# Fitting a minibinder to a staphylococcal DUF1054 protein

The site on this putative DUF1054-containing protein from Staphylococcus combines a β-strand with a greasy helix face, bordered by charged residues. A binder must satisfy backbone hydrogen bonds and cover nonpolar surface without stranding charges.

Target sequence: MLPHFQIGLFRDQLFVMFGIMHEGKNKKEKVKVFDKHFDQLTSLPNDYSVCLDHMKVEKPLIKDFNDEELHEAIDRVKHVKKGEFFISRTLAPSDQRLKSDKVFLQFVEETFDEFLKFYQ

Starting 76-residue binder: MTIKEVAILIVGRFPELQEEIAKLKPGETLEFDFDGFSIEIVKGDDTVTVYISKDDETKELEFEISENGLPSNFNR

In silico complex, binder last:
């Protein structure tokens, strides 16, 4: 199965993310990828974040969670109808990386490469 | 550049394009060329749709309009 990545924009945030949407088929089973690869989740670079609602701008950094909080966020998808869980990376609209096509493509490719590690 | 790379770069242009997209009424479009591809951004009632084409290659991106911006459905 090929991964489904998202790139989008809120007013003050460009985001790149990967995860489990609450409407998604078999979400309770699919979210277990983050349990299986938990060490990889906690080892992501410091600018990676969690998104718990794809329609909201709030994306707290993964480095600011302890392990129990991350497990709880993952488990929420299994028990809450509207529960969802994404890993994400964001840029402000003024970020210098948006001003160079080469740099921005590299940013997206690096981010996708990290996400693909969860598909092993 | 590939059509997928162009699509990514067009999304990267959204911060600078948002004023022009906001001025569009439903049914109106914004059109331009990018790296030999034809780009058409179409304003709907609840969506913004980007059509990217060159020769026989086409790609469509659809974004939902929300109070906070344009959450993405890229790579469906």
């Amino acid at each position: 199965m090929l991964p489904h990545f998202q790139i989008g924009l809120f007013r003050d945030q460009l985001f790149v993310m990967f995860g489990i949407m609450h409407e998604g088929k078999n979400k309770k089973e699919k979210v277990k990828v983050f349990d299986k690869h938990f060490d990889q989740l906690t080892s992501l670079p410091n600018d990676y974040s969690v998104c718990l609602d794809h329609m909201k701008v709030e994306k707290p950094l993964i480095k600011d969670f302890n392990d129990e909080e991350l497990h709880e966020a993952i488990d929420r998808v299994k028990h809450v109808k509207k529960g969802e869980f994404f890993i994400s990376r964001t840029l402000a609209p003024s970020d210098q990386r948006l001003k160079s096509d080469k740099v921005f493509l590299q940013f997206v490719e690096e981010t996708f490469d990290e996400f693909l590690k969860f598909y092993q | 550049m590939t059509i997928k790379e162009v699509a990514i770069l067009i999304v990267g242009r959204f911060p600078e394009l948002q004023e022009e997209i906001a001025k569009l009424k439903p049914g109106e479009t914004l059109e331009f060329d990018f790296d030999g591809f034809s780009i058409e951004i179409v304003k709907g009632d609840d969506t913004v749709t980007v059509y990217i084409s060159k020769d026989d290659e086409t790609k469509e991106l659809e974004f939902e309009i929300s109070e906070n911006g344009l959450p993405s459905n890229f790579n469906r």

All structures and binding effects here are model predictions, and experiments might show otherwise. Each mutant is compared with the parent, the best design so far. Mutated residues are the binder's, and the residues they contact are the target's.

## Ile8 to Pro, Val11 to Ala, Phe74 to Gln

In the binder's first helix, Ile8 rests on Phe104, Leu105 and Val108, and Val11 on Ile7. Phe74, in the tail, also touches Ile7. Predicted binding is greatly reduced, and no reliable pose emerges. Proline may distort the helix, while the other mutations remove nonpolar bulk.

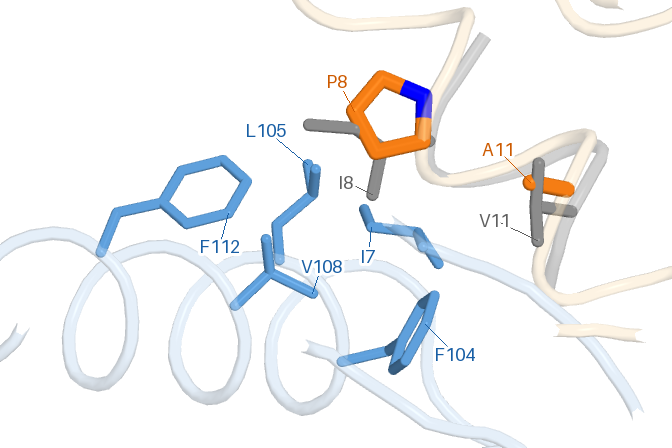
Ile8 to Pro and Val11 to Ala, laid onto the parent's pose near target Ile7, Phe104 and Leu105, with old side chains gray, new ones orange and target residues blue. Dashes in these pictures mark polar contacts in a single prediction; only those that persist from model to model count as bonds in the text.

## Ile8 to Leu, Gly12 to Ala

Ile8 meets the target helix, and Gly12, one turn along, grazes Leu14, Leu98 and Phe104. Predicted binding is reduced. Ala12 reaches Phe104, but Leu8 trades that ring for Ile7, so leucine's different branching may fit less well.

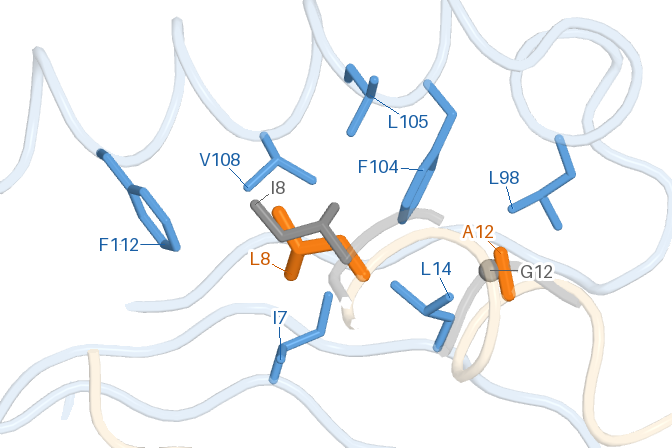
Ile8 to Leu and Gly12 to Ala near target Ile7, Phe104 and Val108.

## Leu9 to Ile, Arg13 to Asn

Helical Leu9 lies against Asp101 and Leu105, and Arg13 forms a salt bridge with Asp101. The mutant's predicted binding is sharply reduced, and its placement is uncertain. Asparagine cannot supply the charge, and β-branched isoleucine may suit the helix poorly.

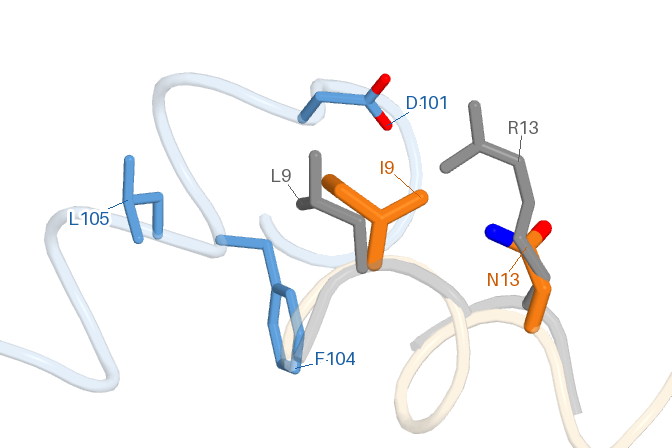
Leu9 to Ile and Arg13 to Asn beside target Asp101, Phe104 and Leu105.

## Glu5 to Gly, Phe74 to Asn

Helical Glu5 leans on Leu105, and Phe74 on Ile7. Predicted binding is greatly reduced, with no dependable pose. Glycine may loosen the helix, and polar asparagine is probably poor cover for isoleucine.

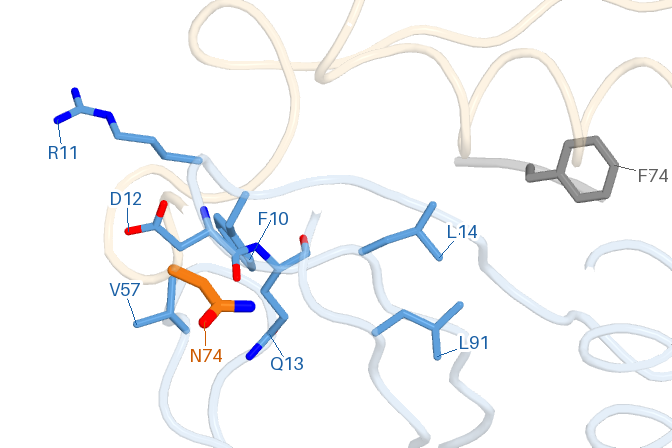
Phe74 to Asn, laid onto the parent's pose, with target Phe10, Arg11 and Asp12.

## Gly12 to Ala, Asn68 to Asp, Phe74 to Val

Gly12 grazes Phe104 and Phe74 touches Ile7. Asn68, on the binder's pairing strand, contacts Phe10 and Val57 and hydrogen-bonds backbone to backbone with Arg11. Predicted binding is essentially unchanged, so the parent stays. Ala12 meets Phe104, Asp68 forms a salt bridge with Arg11, and Val74 touches Gln6 and Ile7. Gains and losses may cancel.

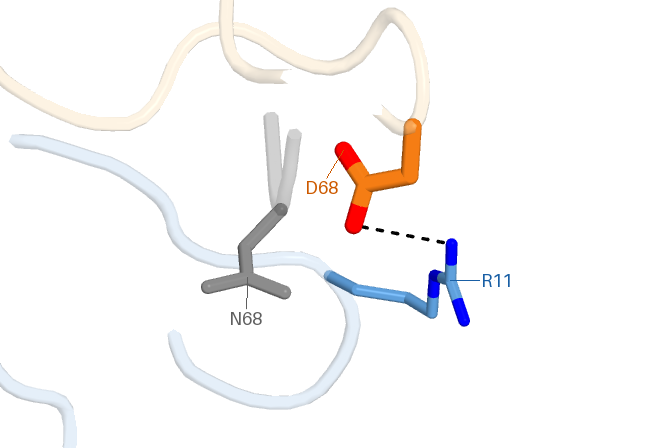
Asn68 to Asp beside target Arg11, with the parent laid onto the new pose.

## Arg13 to Lys, Pro71 to Val

Arg13 pairs with Asp101, and Pro71, in the strand, sits on Phe10 and Met55. Predicted binding is improved, and both mutations carry forward. Lys13 keeps the salt bridge, Val71 adds Phe15, and binder Asn68 gains a hydrogen bond to the backbone of target Met55. Valine favors strands far more than proline does, which may explain the gain.

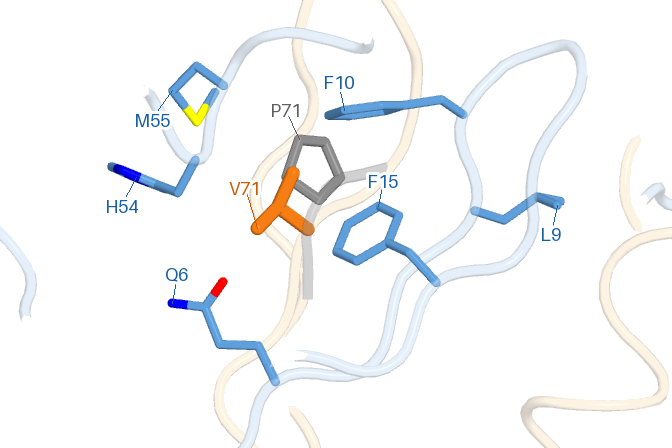
Pro71 to Val among target Phe10, Phe15 and Met55.

## Gln18 to Lys, Glu67 to His, Asn68 to Asp

Helical Gln18 brushes Leu9, and loop residue Glu67 brushes Arg11. Asn68 contacts Phe10, Arg11, Met55 and Val57. This mutant shows improved predicted binding and becomes the parent. Lys18 forms a salt bridge with Asp12 and Asp68 forms one with Arg11, while His67 finds no lasting partner. Matching both charges of this target loop probably helps.

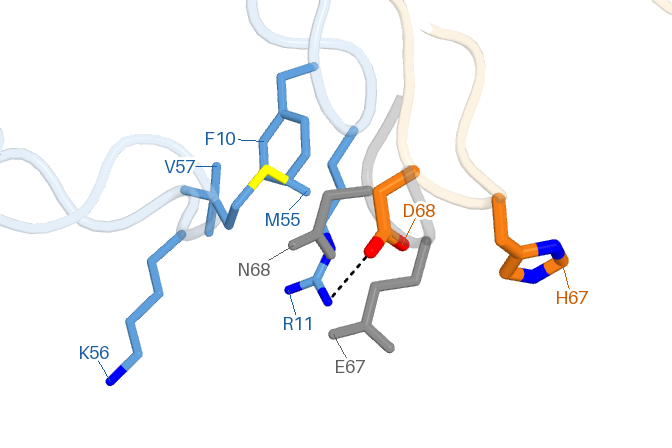
Asn68 to Asp and Glu67 to His near target Phe10, Arg11 and Met55.

## Phe14 to Tyr, Lys18 to Arg, Asn73 to Asp

Helical Phe14 touches Leu9, Lys18 pairs with Asp12, and Asn73, in the strand, hydrogen-bonds to Gln6. Here predicted binding is reduced. Tyr14 keeps its contact, but Arg18 turns to the Arg11 backbone, and Asp73 merely rests on His4. Binder Asp68 also loses its salt bridge, so the loss of several polar links may be responsible.

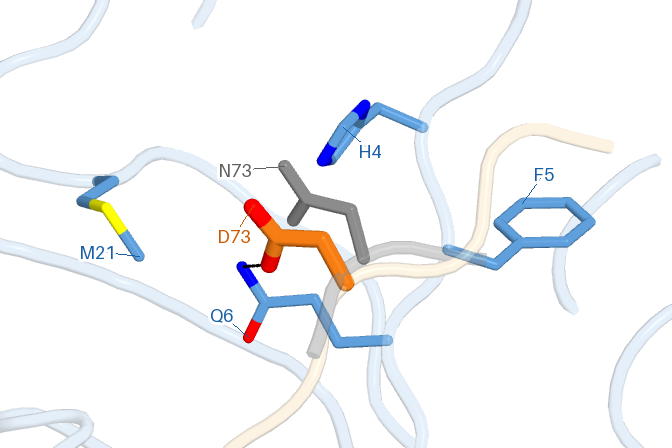
Asn73 to Asp near target His4, Phe5 and Gln6.

## Met1 to Ala, Asn75 to Glu, Arg76 to Leu

At the binder's ends, Met1 skims Leu105, Asn75 skims Pro3, His4 and Phe5, and Arg76 lies on Phe5 and Phe112. Predicted binding is about unchanged, and the parent is kept. Ala1 makes no stable contact, Glu75 hydrogen-bonds to His4, and Leu76 adds Leu116. The termini may be too mobile for these contacts to matter much.

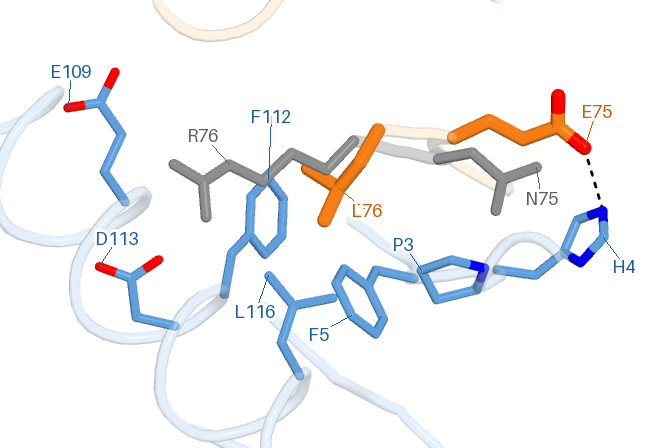
Arg76 to Leu and Asn75 to Glu near target His4, Phe5, Phe112 and Leu116.

## Leu9 to Ile, Phe34 to Met, Leu70 to Glu

Leu9 contacts Asp101 and Leu105, and Phe34, in the binder's first strand, just reaches Asp101. Leu70 pairs its backbone with target Leu9. Predicted binding is greatly reduced, leaving no trustworthy pose. Isoleucine at 9 is again suspect, though a charge at 70 or a disturbed fold around 34 could also be the cause.

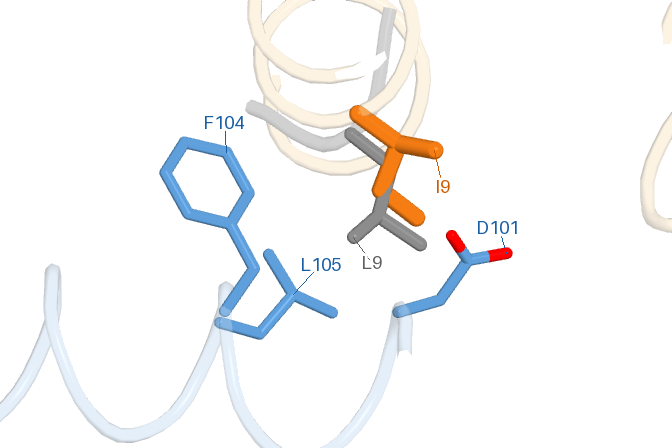
Leu9 to Ile near target Asp101, Phe104 and Leu105.

## Gly12 to Ala, Gly69 to Leu, Ser72 to Phe

All three touch the target only lightly: Gly12 near Phe104, strand residue Gly69 near Leu9, Phe10 and Arg11, and Ser72 near Gln6 and Ile7. Predicted binding is greatly improved, making this the parent. Ala12 meets Phe104, Leu69 covers Phe10 and Phe15, and Phe72 both rests on Ile7 and pairs with its backbone. Added nonpolar burial and a firmer strand probably outweigh the loss of binder Asp68's salt bridge. Ala12 appeared in earlier mutants without a net gain, which hints at the strand mutations.

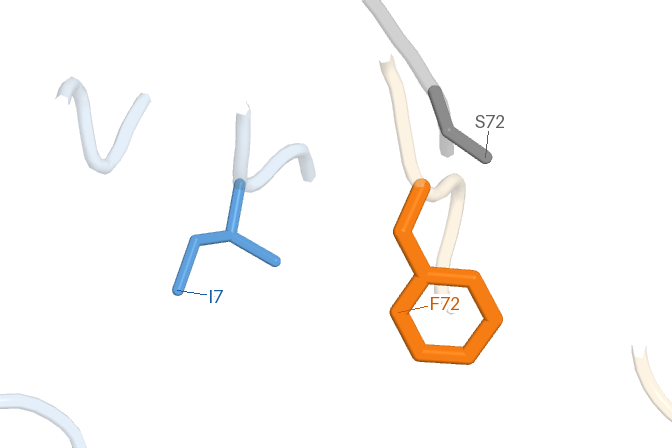
Ser72 to Phe beside target Ile7.

## Glu5 to Lys, Leu70 to Lys, Phe74 to Pro

Glu5 touches Leu105 and sits near like-charged Glu109. Leu70 pairs with and rests on target Leu9. Phe74 now pairs with the Phe5 backbone and contacts Phe5, Ile7 and Phe112. Predicted binding is strongly reduced, and the pose shifts. Lys5 gains no salt bridge, Lys70 keeps only the backbone bond, and Pro74 loses both its backbone bond and Ile7. Proline lacks an amide hydrogen, so the strand pairing may fray.

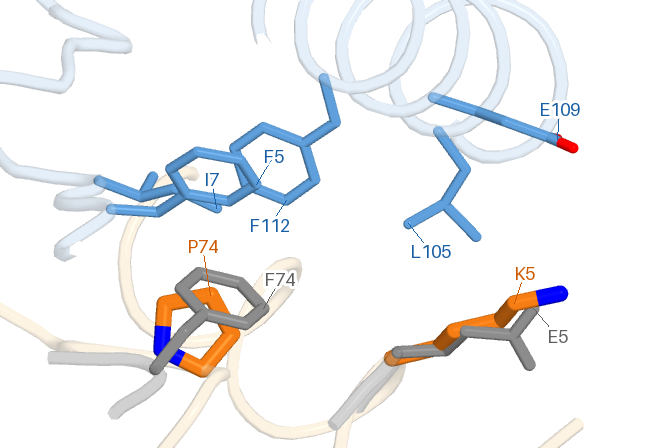
Phe74 to Pro and Glu5 to Lys near target Phe5, Ile7, Glu109 and Phe112.

## Glu5 to Ile, Ile8 to Leu, Phe74 to Tyr

Glu5 borders Leu105, Ile8 fits among Ile7, Phe104, Leu105 and Val108, and Phe74 among Phe5, Ile7 and Phe112. Predicted binding is greatly reduced, and no pose is convincing. Leucine may again misfit, and tyrosine's hydroxyl may be unwelcome in nonpolar surroundings.

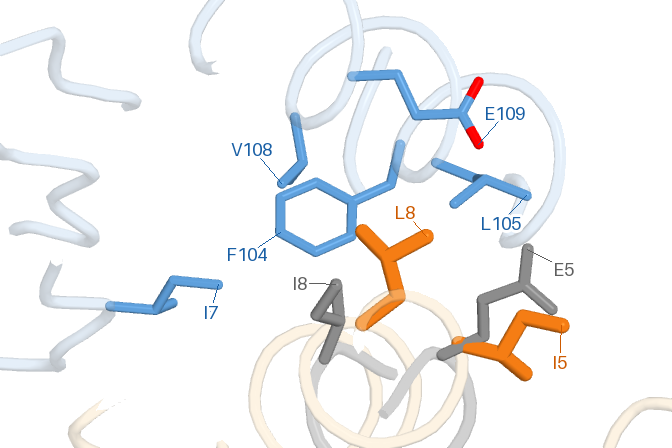
Ile8 to Leu and Glu5 to Ile near target Ile7, Phe104, Leu105 and Glu109.

## Val11 to Leu, Phe14 to Ala, Leu70 to Ile

Val11 spans Ile7, Gly8 and Leu9 of the target, and Phe14 and Leu70 also touch that leucine. The result is much reduced predicted binding, without a credible pose. All three stay nonpolar, which suggests that size and shape matter here.

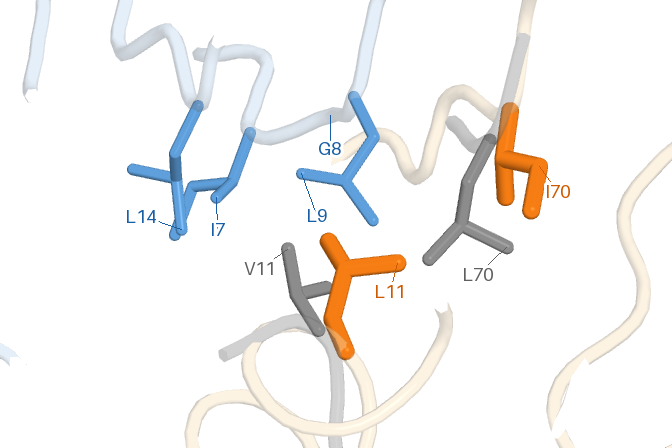
Val11 to Leu and Leu70 to Ile near target Ile7, Gly8 and Leu9.

## Ala12 to Gly, Asp68 to Ser, Leu70 to Phe

Ala12 touches Phe104, Asp68 pairs with the Arg11 backbone near like-charged Asp12, and Leu70 rests on target Leu9. Predicted binding is greatly reduced. Ser68 and Phe70 keep their backbone bonds and packing, but Gly12 only grazes Phe104. Binder Val11 and Phe14 lose target Leu9, perhaps displaced by the larger ring at 70.

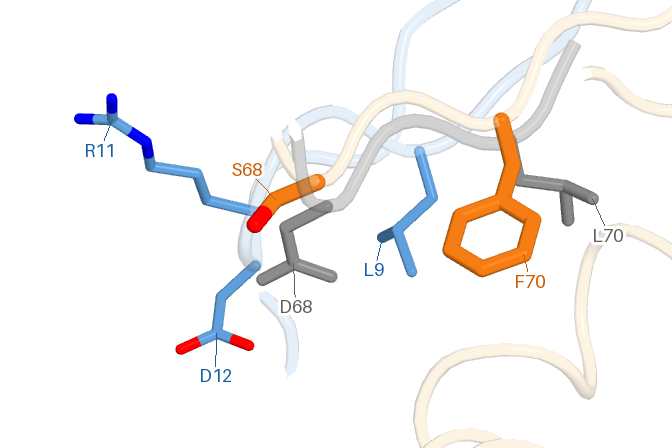
Asp68 to Ser and Leu70 to Phe near target Leu9, Arg11 and Asp12.

## Ile8 to Leu, Leu70 to Phe, Asn75 to Phe

Ile8 reaches both the target helix and Ile7, Leu70 lies on target Leu9, and Asn75 hydrogen-bonds to the Pro3 backbone. Predicted binding is sharply reduced. Leu8 again misses Phe104, Phe70 keeps its contacts, and Phe75 swaps the hydrogen bond for packing on His4. The lost contacts may contribute, but do not clearly explain so large a drop.

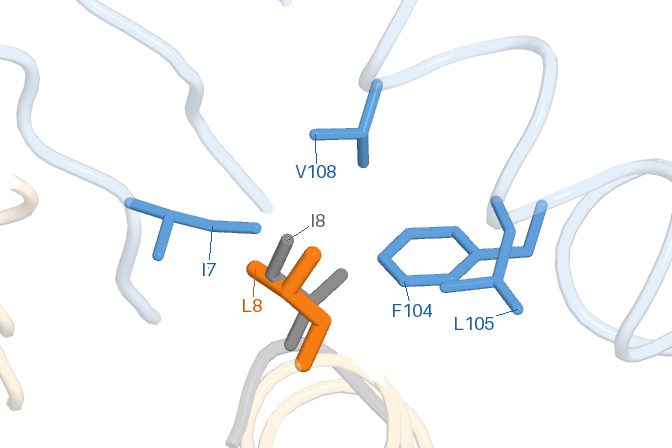
Ile8 to Leu among target Ile7, Phe104, Leu105 and Val108.

## Ile8 to Tyr, Ala12 to Ile, Pro15 to Val

Along the helix, Ile8 and Ala12 share Phe104, and Pro15 touches target Leu9. For this mutant, predicted binding is greatly reduced. Tyr8 reaches Phe112 but loses Phe104, while Ile12 and Val15 keep their partners. Binder Lys13 and Lys18 both lose their salt bridges, although Asp68 regains its own. The extra bulk may push the helix out of place.

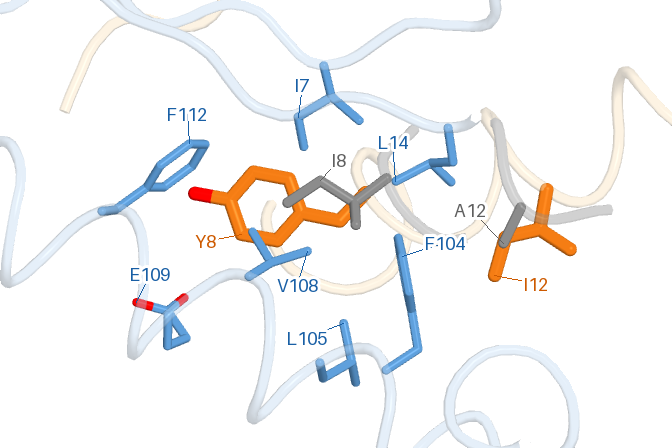
Ile8 to Tyr and Ala12 to Ile near target Ile7, Phe104 and Phe112.

## What this target wants

The best design carries Gly12 to Ala, Arg13 to Lys, Gln18 to Lys, Glu67 to His, Asn68 to Asp, Gly69 to Leu, Pro71 to Val and Ser72 to Phe. Its modelled interface is confident, and its predicted binding is greatly improved over the start.

Final sequence: MTIKEVAILIVAKFPELKEEIAKLKPGETLEFDFDGFSIEIVKGDDTVTVYISKDDETKELEFEISHDLLVFNFNR

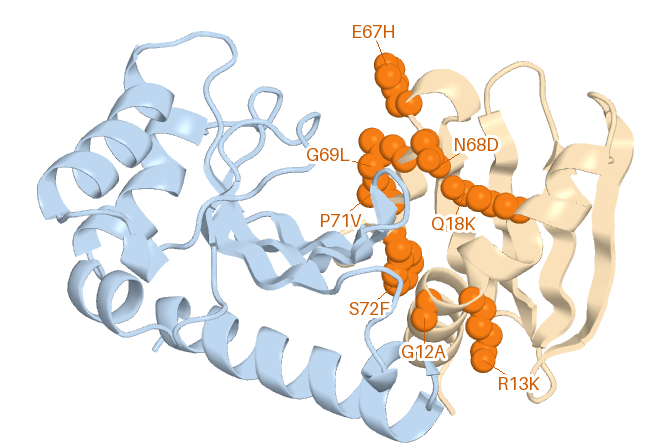
The final complex, with the target pale blue, the binder pale orange and side chains that differ from the start as orange spheres.

The predictions favor a binder strand whose positions 68, 70, 72 and 74 pair with the backbone of target Arg11, Leu9, Ile7 and Phe5. Its preferred side chains are largely nonpolar: leucine at 69 over target Phe10 and Phe15, leucine at 70, valine at 71, and phenylalanine at 72 and 74 around target Ile7.

On the binder's helix, they favor Ile8, Leu9 and a small Ala12 against the target helix, with Val11 and Phe14 on the target strand. Lysines at 13 and 18 complement target Asp101 and Asp12.

They disfavor proline in the pairing strand, polar groups at 70 or 74, and any tested replacement of Ile8 or Leu70, even by an isomer. Because mutations always came in groups, each single-position preference remains an inference.